# A minibinder for the tRNA-binding domain of mouse cytoplasmic tyrosine–tRNA ligase

Target sequence: IPSRLDIRVGKILSVEKHPDADSLYVEKIDVGEAEPRTVVSGLVQFVPKEELQDRLVVVLCNLKPQKMRGVDSQGMLLCASVEGVSRQVEPLDPPAGSAPGERVF

Starting binder, 88 residues: DIEKLIEESKKRFKELVKKEPDGIPLSKNPAILTLRSGDPIALWIFSAYDEKEKEYVPGLYAFLIEDGKLKELKVSEEDGNIIIIINQ

Predicted starting complex, target first:
């Protein structure tokens, strides 16, 4: 029986470019657990790291960790891509008044 | 209106459950997230049997709210992100 999707509000505590991949960030994200999660996301070309710092985001948490260019990723950001003249990708904002660790559902 | 959105999402969910007889709902109501523009996106989660994987997998369904109607959006994965695709 598949487990439920665990989608939470997270707060990005730190953002650094991945040491071995130019298009990936490595984020530490507070999702209400004892320790922040390490999340790897391909947003370098779309979102400056300053705009991600301290940002509330939506994180899918119940995945097996996946190694991405040598770094284990413990979740995935929910983002939207907007098609048009040039493609834009942005993280989704959680509901107003959300706090880190809250389940979205 | 949010109540209208919930009702339309329930209709879509009922169609998916009928089509996937062993589907398991993972949320009772959709969650409302937003783009930076402020435009709302409704998410609904269920578990459904995937013929390719031969197992139940979580399914994420996303809808753009436009003129009081739901427009279903494609959901994909790219570079460690879950991507909800907005076509103009």
């Amino acid at each position: 029986i598949p487990s439920r999707l665990d989608i939470r509000v997270g707060k990005i505590l730190s953002v650094e470019k991945h040491p071995d991949a130019d298009s990936l960030y490595v984020e530490k994200i507070d999702v209400g657990e004892a320790e922040p999660r390490t999340v790897v996301s391909g947003l370098v070309q779309f979102v400056p790291k300053e705009e991600l710092q301290d940002r509330l985001v939506v994180v899918l948490c119940n995945l097996k960790p996946q190694k991405m260019r040598g770094v284990d990723s413990q979740g995935m950001l929910l983002c939207a891509s907007v098609e048009g003249v040039s493609r834009q990708v942005e993280p989704l904002d959680p509901p107003a008044g959300s706090a880190p660790g809250e389940r979205v559902f | 209106d949010i109540e209208k959105l919930i009702e339309e999402s329930k209709k879509r969910f009922k169609e998916l459950v009928k089509k996937e007889p062993d589907g398991i709902p993972l949320s009772k109501n959709p969650a409302i997230l937003t783009l930076r523009s402020g435009d709302p996106i409704a998410l609904w989660i269920f578990s459904a049997y995937d013929e390719k994987e031969k197992e139940y997998v979580p399914g994420l369904y996303a809808f753009l709210i436009e003129d009081g109607k739901l427009k279903e959006l494609k959901v994909s994965e790219e570079d460690g992100n879950i991507i909800i695709i907005i076509n103009q």

The site on the ligase domain combined nonpolar side chains, including Leu60, Met76 and Leu78, with backbone available for pairing from Leu77 to Glu83. The binder's last strand lay along this stretch, while its first strands met target Leu5, Leu92, Asp93, Val104 and Phe105. All structures and outcomes here were computed rather than measured, so effects on binding are at best plausible predictions.

## Step 1: aspartate 79 to asparagine

Binder Asp79, in the loop before the last strand, hydrogen-bonded through its backbone to target Gly42. The mutant scored about level with the starting design, which remained the running best. Asparagine kept the bond, suggesting that the charge mattered little.

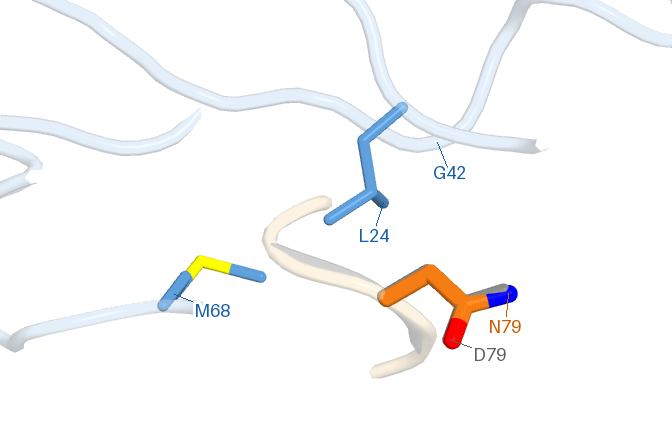
Aspartate 79 to asparagine near target Leu24, Gly42 and Met68, with the old side chain gray, the new one orange and target residues blue. In every panel, a dashed line is a polar contact in that particular model; a bond that most other predictions lack is treated as absent in the text.

## Step 2: threonine 34 to lysine

On the binder's first strand, Thr34 paired with the backbone of target Asp93. The calculation had no clear preference, and the mutation was dropped. Lysine preserved the pairing, which required no side-chain atoms.

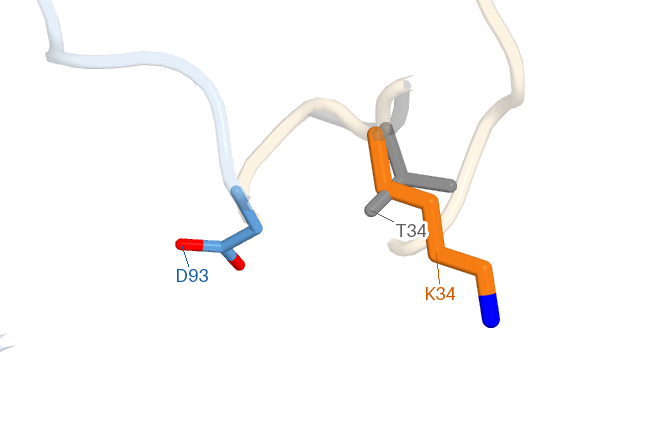
Threonine 34 to lysine beside target Asp93.

## Step 3: aspartate 79 to asparagine, isoleucine 85 to serine

The loop mutation beside target Gly42 returned, joined by one at binder Ile85, which rested against target Glu83. The pair scored much like the running best and was not kept. The loop's bond survived, while serine only grazed target Ser81, so the isoleucine contact seemed dispensable.

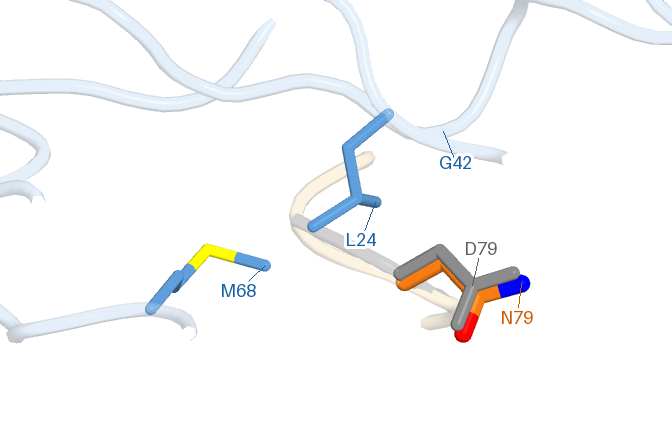
Aspartate 79 to asparagine with target Leu24, Gly42 and Met68.

## Step 4: leucine 33 to isoleucine, threonine 34 to leucine, glutamate 78 to tyrosine

Binder Leu33 touched target Val58, Leu92 and Pro95; Thr34 paired with target Asp93; and Glu78 formed a salt bridge with target Arg87. The result was essentially a tie, leaving the running best unchanged. Ile33 met target Leu92 and Val104, but the other new residues found no lasting partners. A new salt bridge from binder Arg36 to target Glu90 may have offset the losses.

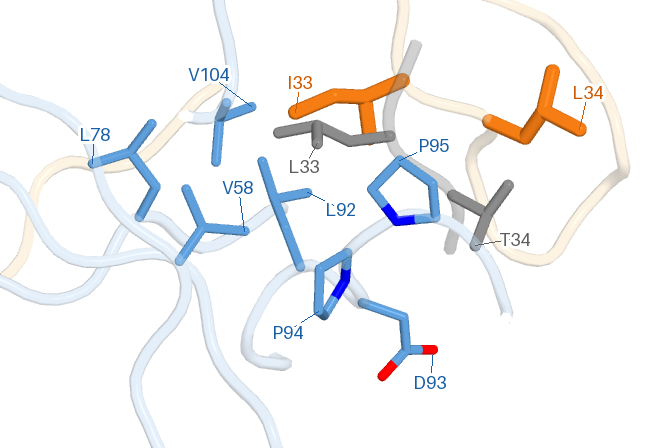
Leucine 33 to isoleucine and threonine 34 to leucine among target Val58, Leu92, Asp93 and Val104.

## Step 5: isoleucine 41 to phenylalanine

Ile41, on the binder's second strand, only brushed target Leu92. The calculation disfavored the mutation. The ring settled against that leucine, but binder Leu33 lost target Val58 and Leu92, and the backbone bond to target Asp93 disappeared. The added bulk probably displaced the first strand.

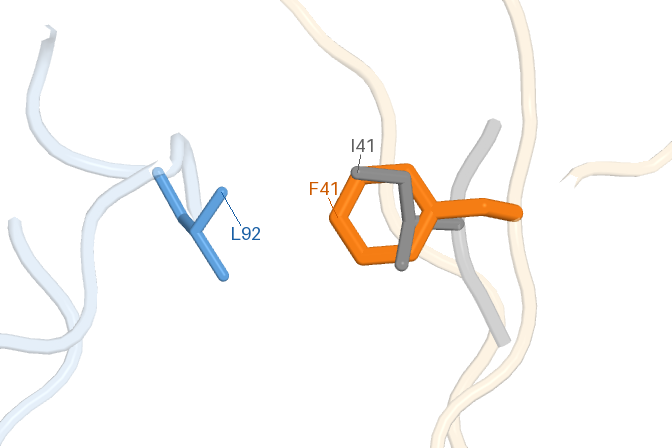
Isoleucine 41 to phenylalanine beside target Leu92.

## Step 6: leucine 35 to asparagine

Binder Leu35 made glancing contact with target Ala80, Glu90, Leu92 and Asp93. Its replacement made no appreciable difference and was set aside. Asparagine also stayed at the margin, which may explain why a polar group was tolerated.

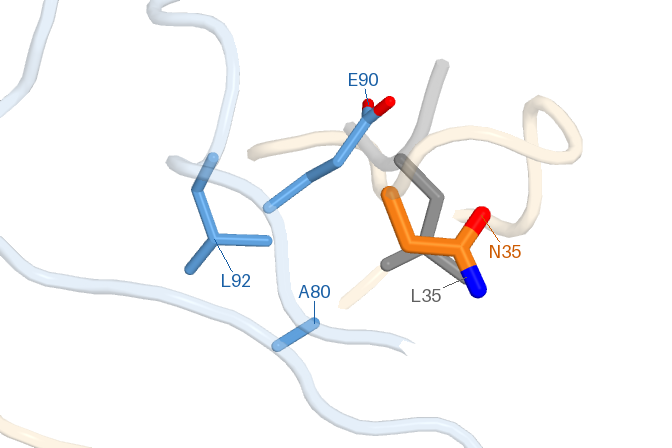
Leucine 35 to asparagine near target Ala80, Glu90 and Leu92.

## Step 7: threonine 34 to lysine, asparagine 81 to serine, isoleucine 84 to serine

Binder Thr34 paired with target Asp93. In the last strand, Asn81 touched target Ser41 and Cys79, and Ile84 shared backbone bonds with target Cys79 and Ser81. This combination scored far above the start and became the running best.

Lys34 kept its pairing. The binder's new Ser81 met target Ser41 and Met68 and hydrogen-bonded to the backbone of target Gly42, while binder Ser84 largely disengaged. The strand had slipped by one residue: binder Ile83 replaced Ile82 against target Leu60, Met76 and Leu78, and Ile85 took over the backbone bonds of position 84. Since lysine alone had been neutral, the serines were the likelier cause, although this step separated neither from its companions.

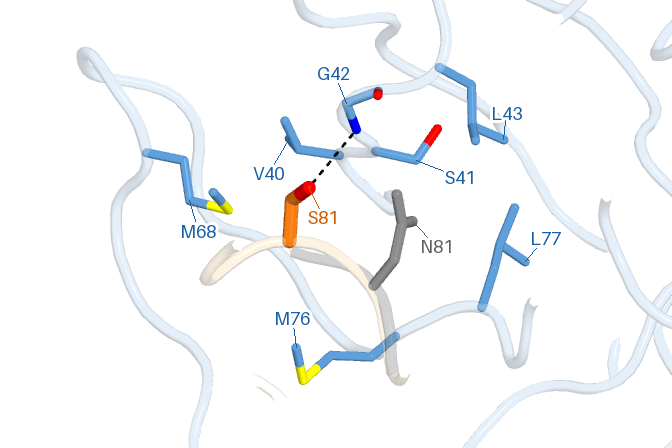
Asparagine 81 to serine with target Ser41, Gly42 and Met68.

## Step 8: alanine 31 to phenylalanine, isoleucine 83 to tyrosine

Binder Ala31 sat against target Val104 and Phe105, and Ile83 occupied the nonpolar patch around target Leu78. The double mutant fell far below the running best. Phe31 exchanged target Phe105 for Pro95, and Tyr83 kept its backbone bonds but lost target Met76. Either ring may have been too large for its place.

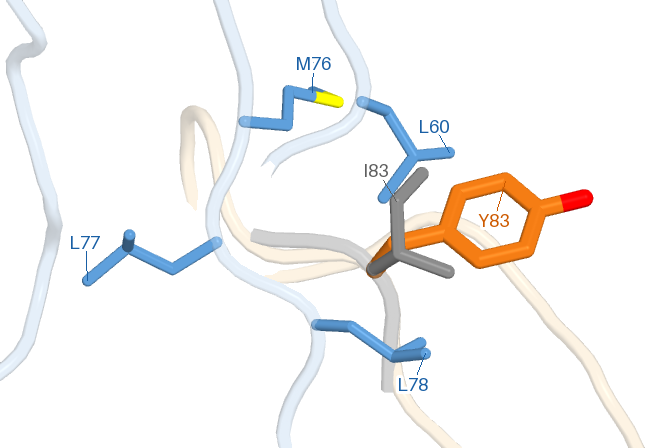
Isoleucine 83 to tyrosine among target Leu60, Met76 and Leu78.

## Step 9: isoleucine 45 to arginine, isoleucine 83 to glutamate, isoleucine 86 to leucine

Binder Ile45 contacted target Arg4, Leu5 and Phe105, Ile83 covered the nonpolar patch, and Ile86 touched target Glu83. The calculation strongly disfavored this set. The binder shifted, its Glu83 abandoning the patch and backbone pairing for a salt bridge with target Arg87. Arg45 retained target Leu5 and Phe105, while Leu86 had no stable partner. The cost of burying a carboxylate plausibly drove the rearrangement.

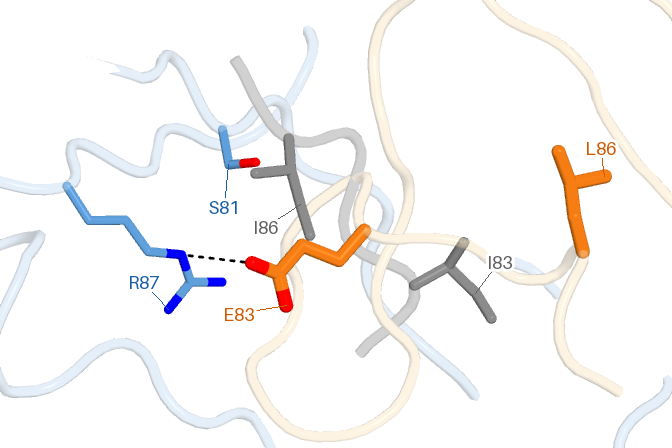
Isoleucine 83 to glutamate and isoleucine 86 to leucine near target Ser81 and Arg87, with the old binder overlaid on the new pose.

## Step 10: isoleucine 86 to histidine, asparagine 87 to tyrosine

Near the binder's end, Ile86 touched target Glu83, and Asn87 paired with the backbone of target Ser81 and Glu83. The variant scored below the running best. Histidine hydrogen-bonded to target Glu83, but Tyr87 lost the backbone bond to that residue, perhaps fraying the strand pairing.

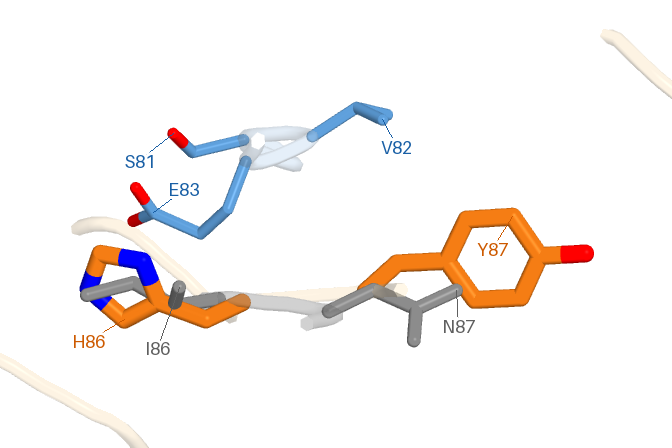
Isoleucine 86 to histidine and asparagine 87 to tyrosine along target Ser81, Val82 and Glu83.

## Step 11: isoleucine 85 to serine

Binder Ile85 now paired with target Cys79 and Ser81 and leaned on target Leu92. Serine was favored by the calculation and entered the running best. It hydrogen-bonded to target Ser81, and the strand regained its original alignment, with binder Ile82 on the nonpolar patch and Ser84 making the backbone bonds. The same mutation had been part of a neutral pair in step 3, so its value probably depended on the serines acquired since.

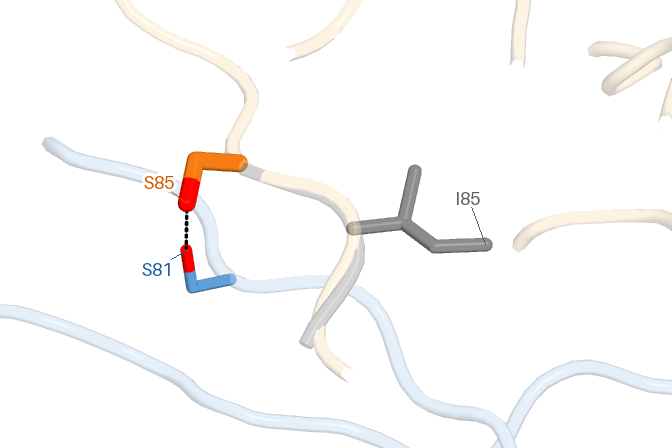
Isoleucine 85 to serine beside target Ser81, with the old binder overlaid on the new pose.

## Step 12: alanine 31 to methionine, lysine 34 to histidine, serine 84 to tyrosine

Binder Ala31 touched target Val104 and Phe105, Lys34 paired with target Asp93, and Ser84 with target Cys79 and Ser81. Together the mutations scored below the running best. The pairings held and Tyr84 reached target Leu78, but Met31 traded target Phe105 for Pro95. Phenylalanine had done likewise, hinting that position 31 had little spare room.

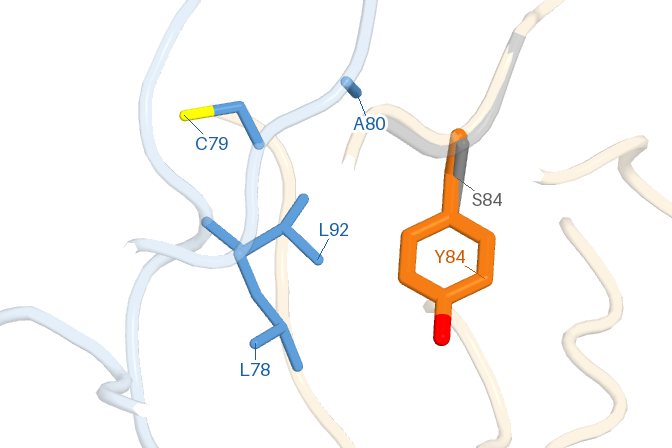
Serine 84 to tyrosine near target Leu78, Cys79 and Leu92.

## Step 13: lysine 34 to tyrosine, glycine 59 to tryptophan

Binder Lys34 offered only its backbone bond to target Asp93, and Gly59, on the third strand, skimmed target Leu5. The pair scored slightly above the running best and replaced it. Tyr34 kept the bond and added contact with target Pro95, whereas Trp59 remained peripheral. Aromatic rings often stack well against proline, a possible source of the small gain, though tyrosine was not tested alone.

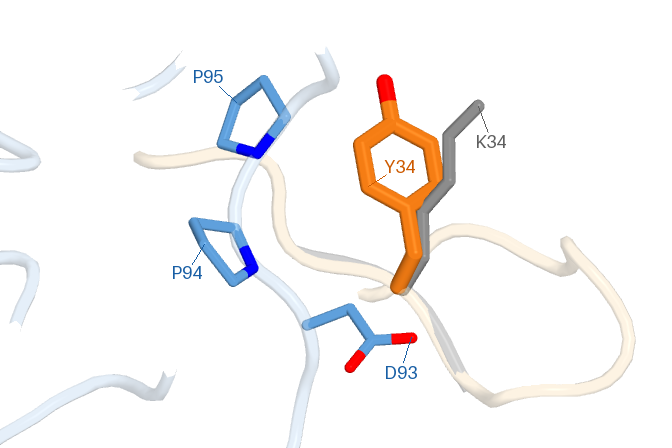
Lysine 34 to tyrosine beside target Asp93, Pro94 and Pro95.

## Step 14: glutamine 88 to tyrosine

The binder's terminal Gln88 lay against target Val82. This single mutation scored far below the running best. Tyrosine hardly reached the valine, and binder Arg36 lost its salt bridge to target Asp93 while gaining one to target Glu51. These changes did not clearly explain so large a drop.

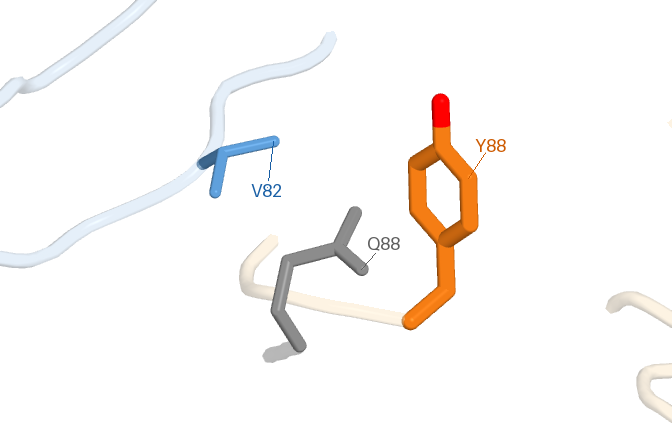
Glutamine 88 to tyrosine near target Val82, with the old binder overlaid on the new pose.

## Step 15: tryptophan 44 to valine, isoleucine 82 to valine

Binder Trp44 lightly touched target Phe105, while Ile82 covered target Leu60, Met76 and Leu78. The smaller residues were disfavored. Val44 stayed marginal, and Val82 kept its backbone bonds but no longer reached target Leu60. Incomplete coverage of the patch was one likely cost; removing tryptophan may also have disturbed the binder's own fold.

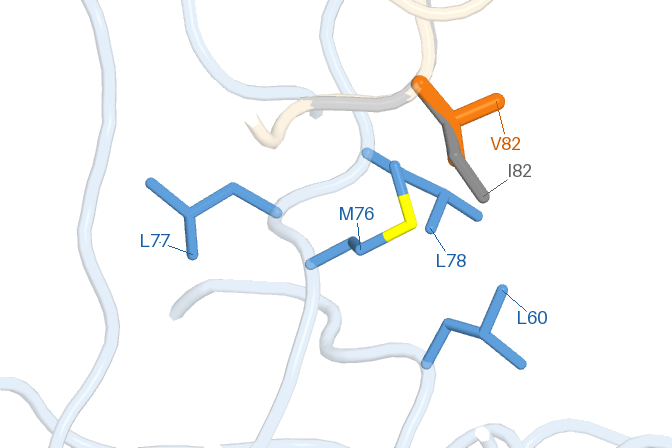
Isoleucine 82 to valine among target Leu60, Met76 and Leu78.

## Step 16: isoleucine 82 to glutamate, serine 85 to threonine

Besides covering the patch, binder Ile82 paired with target Leu77 and Cys79, while Ser85 hydrogen-bonded to target Ser81. The calculation placed this variant far below the running best. Glu82 merely touched target Cys79, and Thr85 took up backbone bonds with target Cys79 and Ser81, suggesting another slip. As in step 9, the patch apparently could not accommodate a charge.

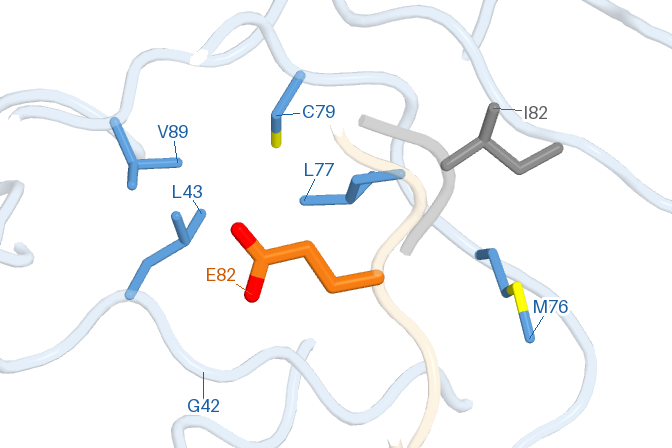
Isoleucine 82 to glutamate near target Met76, Leu77 and Cys79, with the old binder overlaid on the new pose.

## Step 17: serine 84 to isoleucine

Binder Ser84 paired with the backbone of target Cys79 and Ser81. Restoring the original isoleucine was disfavored. The pairing persisted, but binder Ile82 lost target Leu60, Ile83 lost target Ser81, and Asp79 lost its bond to target Gly42. This isolated a benefit of serine in this background, perhaps because its small size let neighboring residues seat closely.

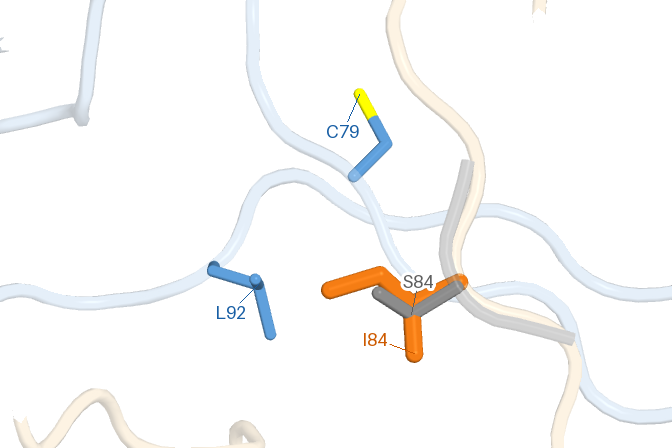
Serine 84 to isoleucine with target Cys79 and Leu92.

## Step 18: tyrosine 34 to lysine, isoleucine 45 to leucine

Binder Tyr34 engaged target Asp93 and Pro95, and Ile45 touched target Leu5 and Phe105. The mutant scored below the running best. Leu45 kept those contacts and added target Arg4, while Lys34 held its backbone bond but gave up target Pro95. The loss was consistent with a useful ring at position 34, although leucine may have shared responsibility.

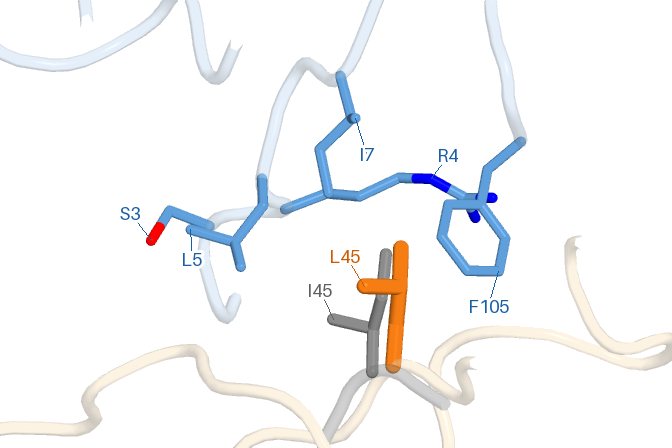
Isoleucine 45 to leucine among target Arg4, Leu5 and Phe105.

## What this target wants from a binder

The best design overall came from step 13: DIEKLIEESKKRFKELVKKEPDGIPLSKNPAILYLRSGDPIALWIFSAYDEKEKEYVPWLYAFLIEDGKLKELKVSEEDGSIISSINQ

It scored far above the start and carried threonine 34 to tyrosine, glycine 59 to tryptophan, asparagine 81 to serine, and isoleucines 84 and 85 to serine.

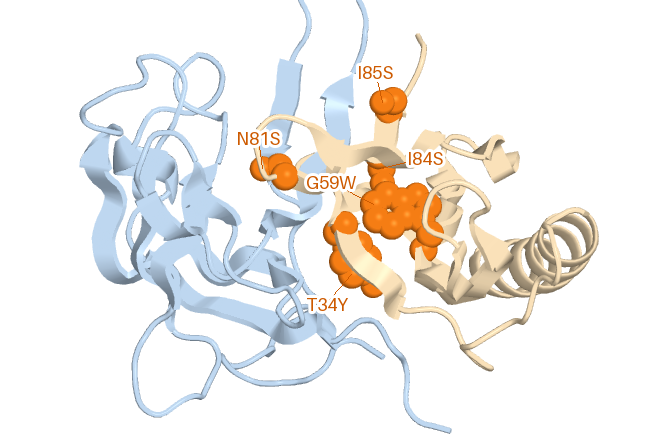
The final complex, with the target pale blue, the binder pale orange and side chains that differ from the start as orange spheres.

The predictions favored a binder strand paired, through positions 82, 84 and 86, with the backbone of target Leu77, Cys79, Ser81 and Glu83. In either alignment, the favored designs placed isoleucine against target Leu60, Met76 and Leu78. Nearby they preferred small polar residues, with direct support for serine at binder positions 84 and 85. Binder Ser81 arrived in a group and had no steady contact in the final model.

Elsewhere, the calculation favored designs with a small Ala31 against target Val104 and Phe105, aliphatic Leu33 against target Val58 and Leu92, and Ile45 against target Leu5 and Phe105. Position 34 paired with target Asp93, with tentative support for an aromatic ring beside target Pro95.

The variants to avoid, as predicted, were those placing glutamate, tyrosine or the shorter valine at the patch around target Leu78, or bulk at binder position 31, although all of these came with other mutations. Phenylalanine at binder position 41 and tyrosine at 88 were disfavored on their own. A new side-chain contact was generally a poor trade when it cost the packing or backbone pairing already in place.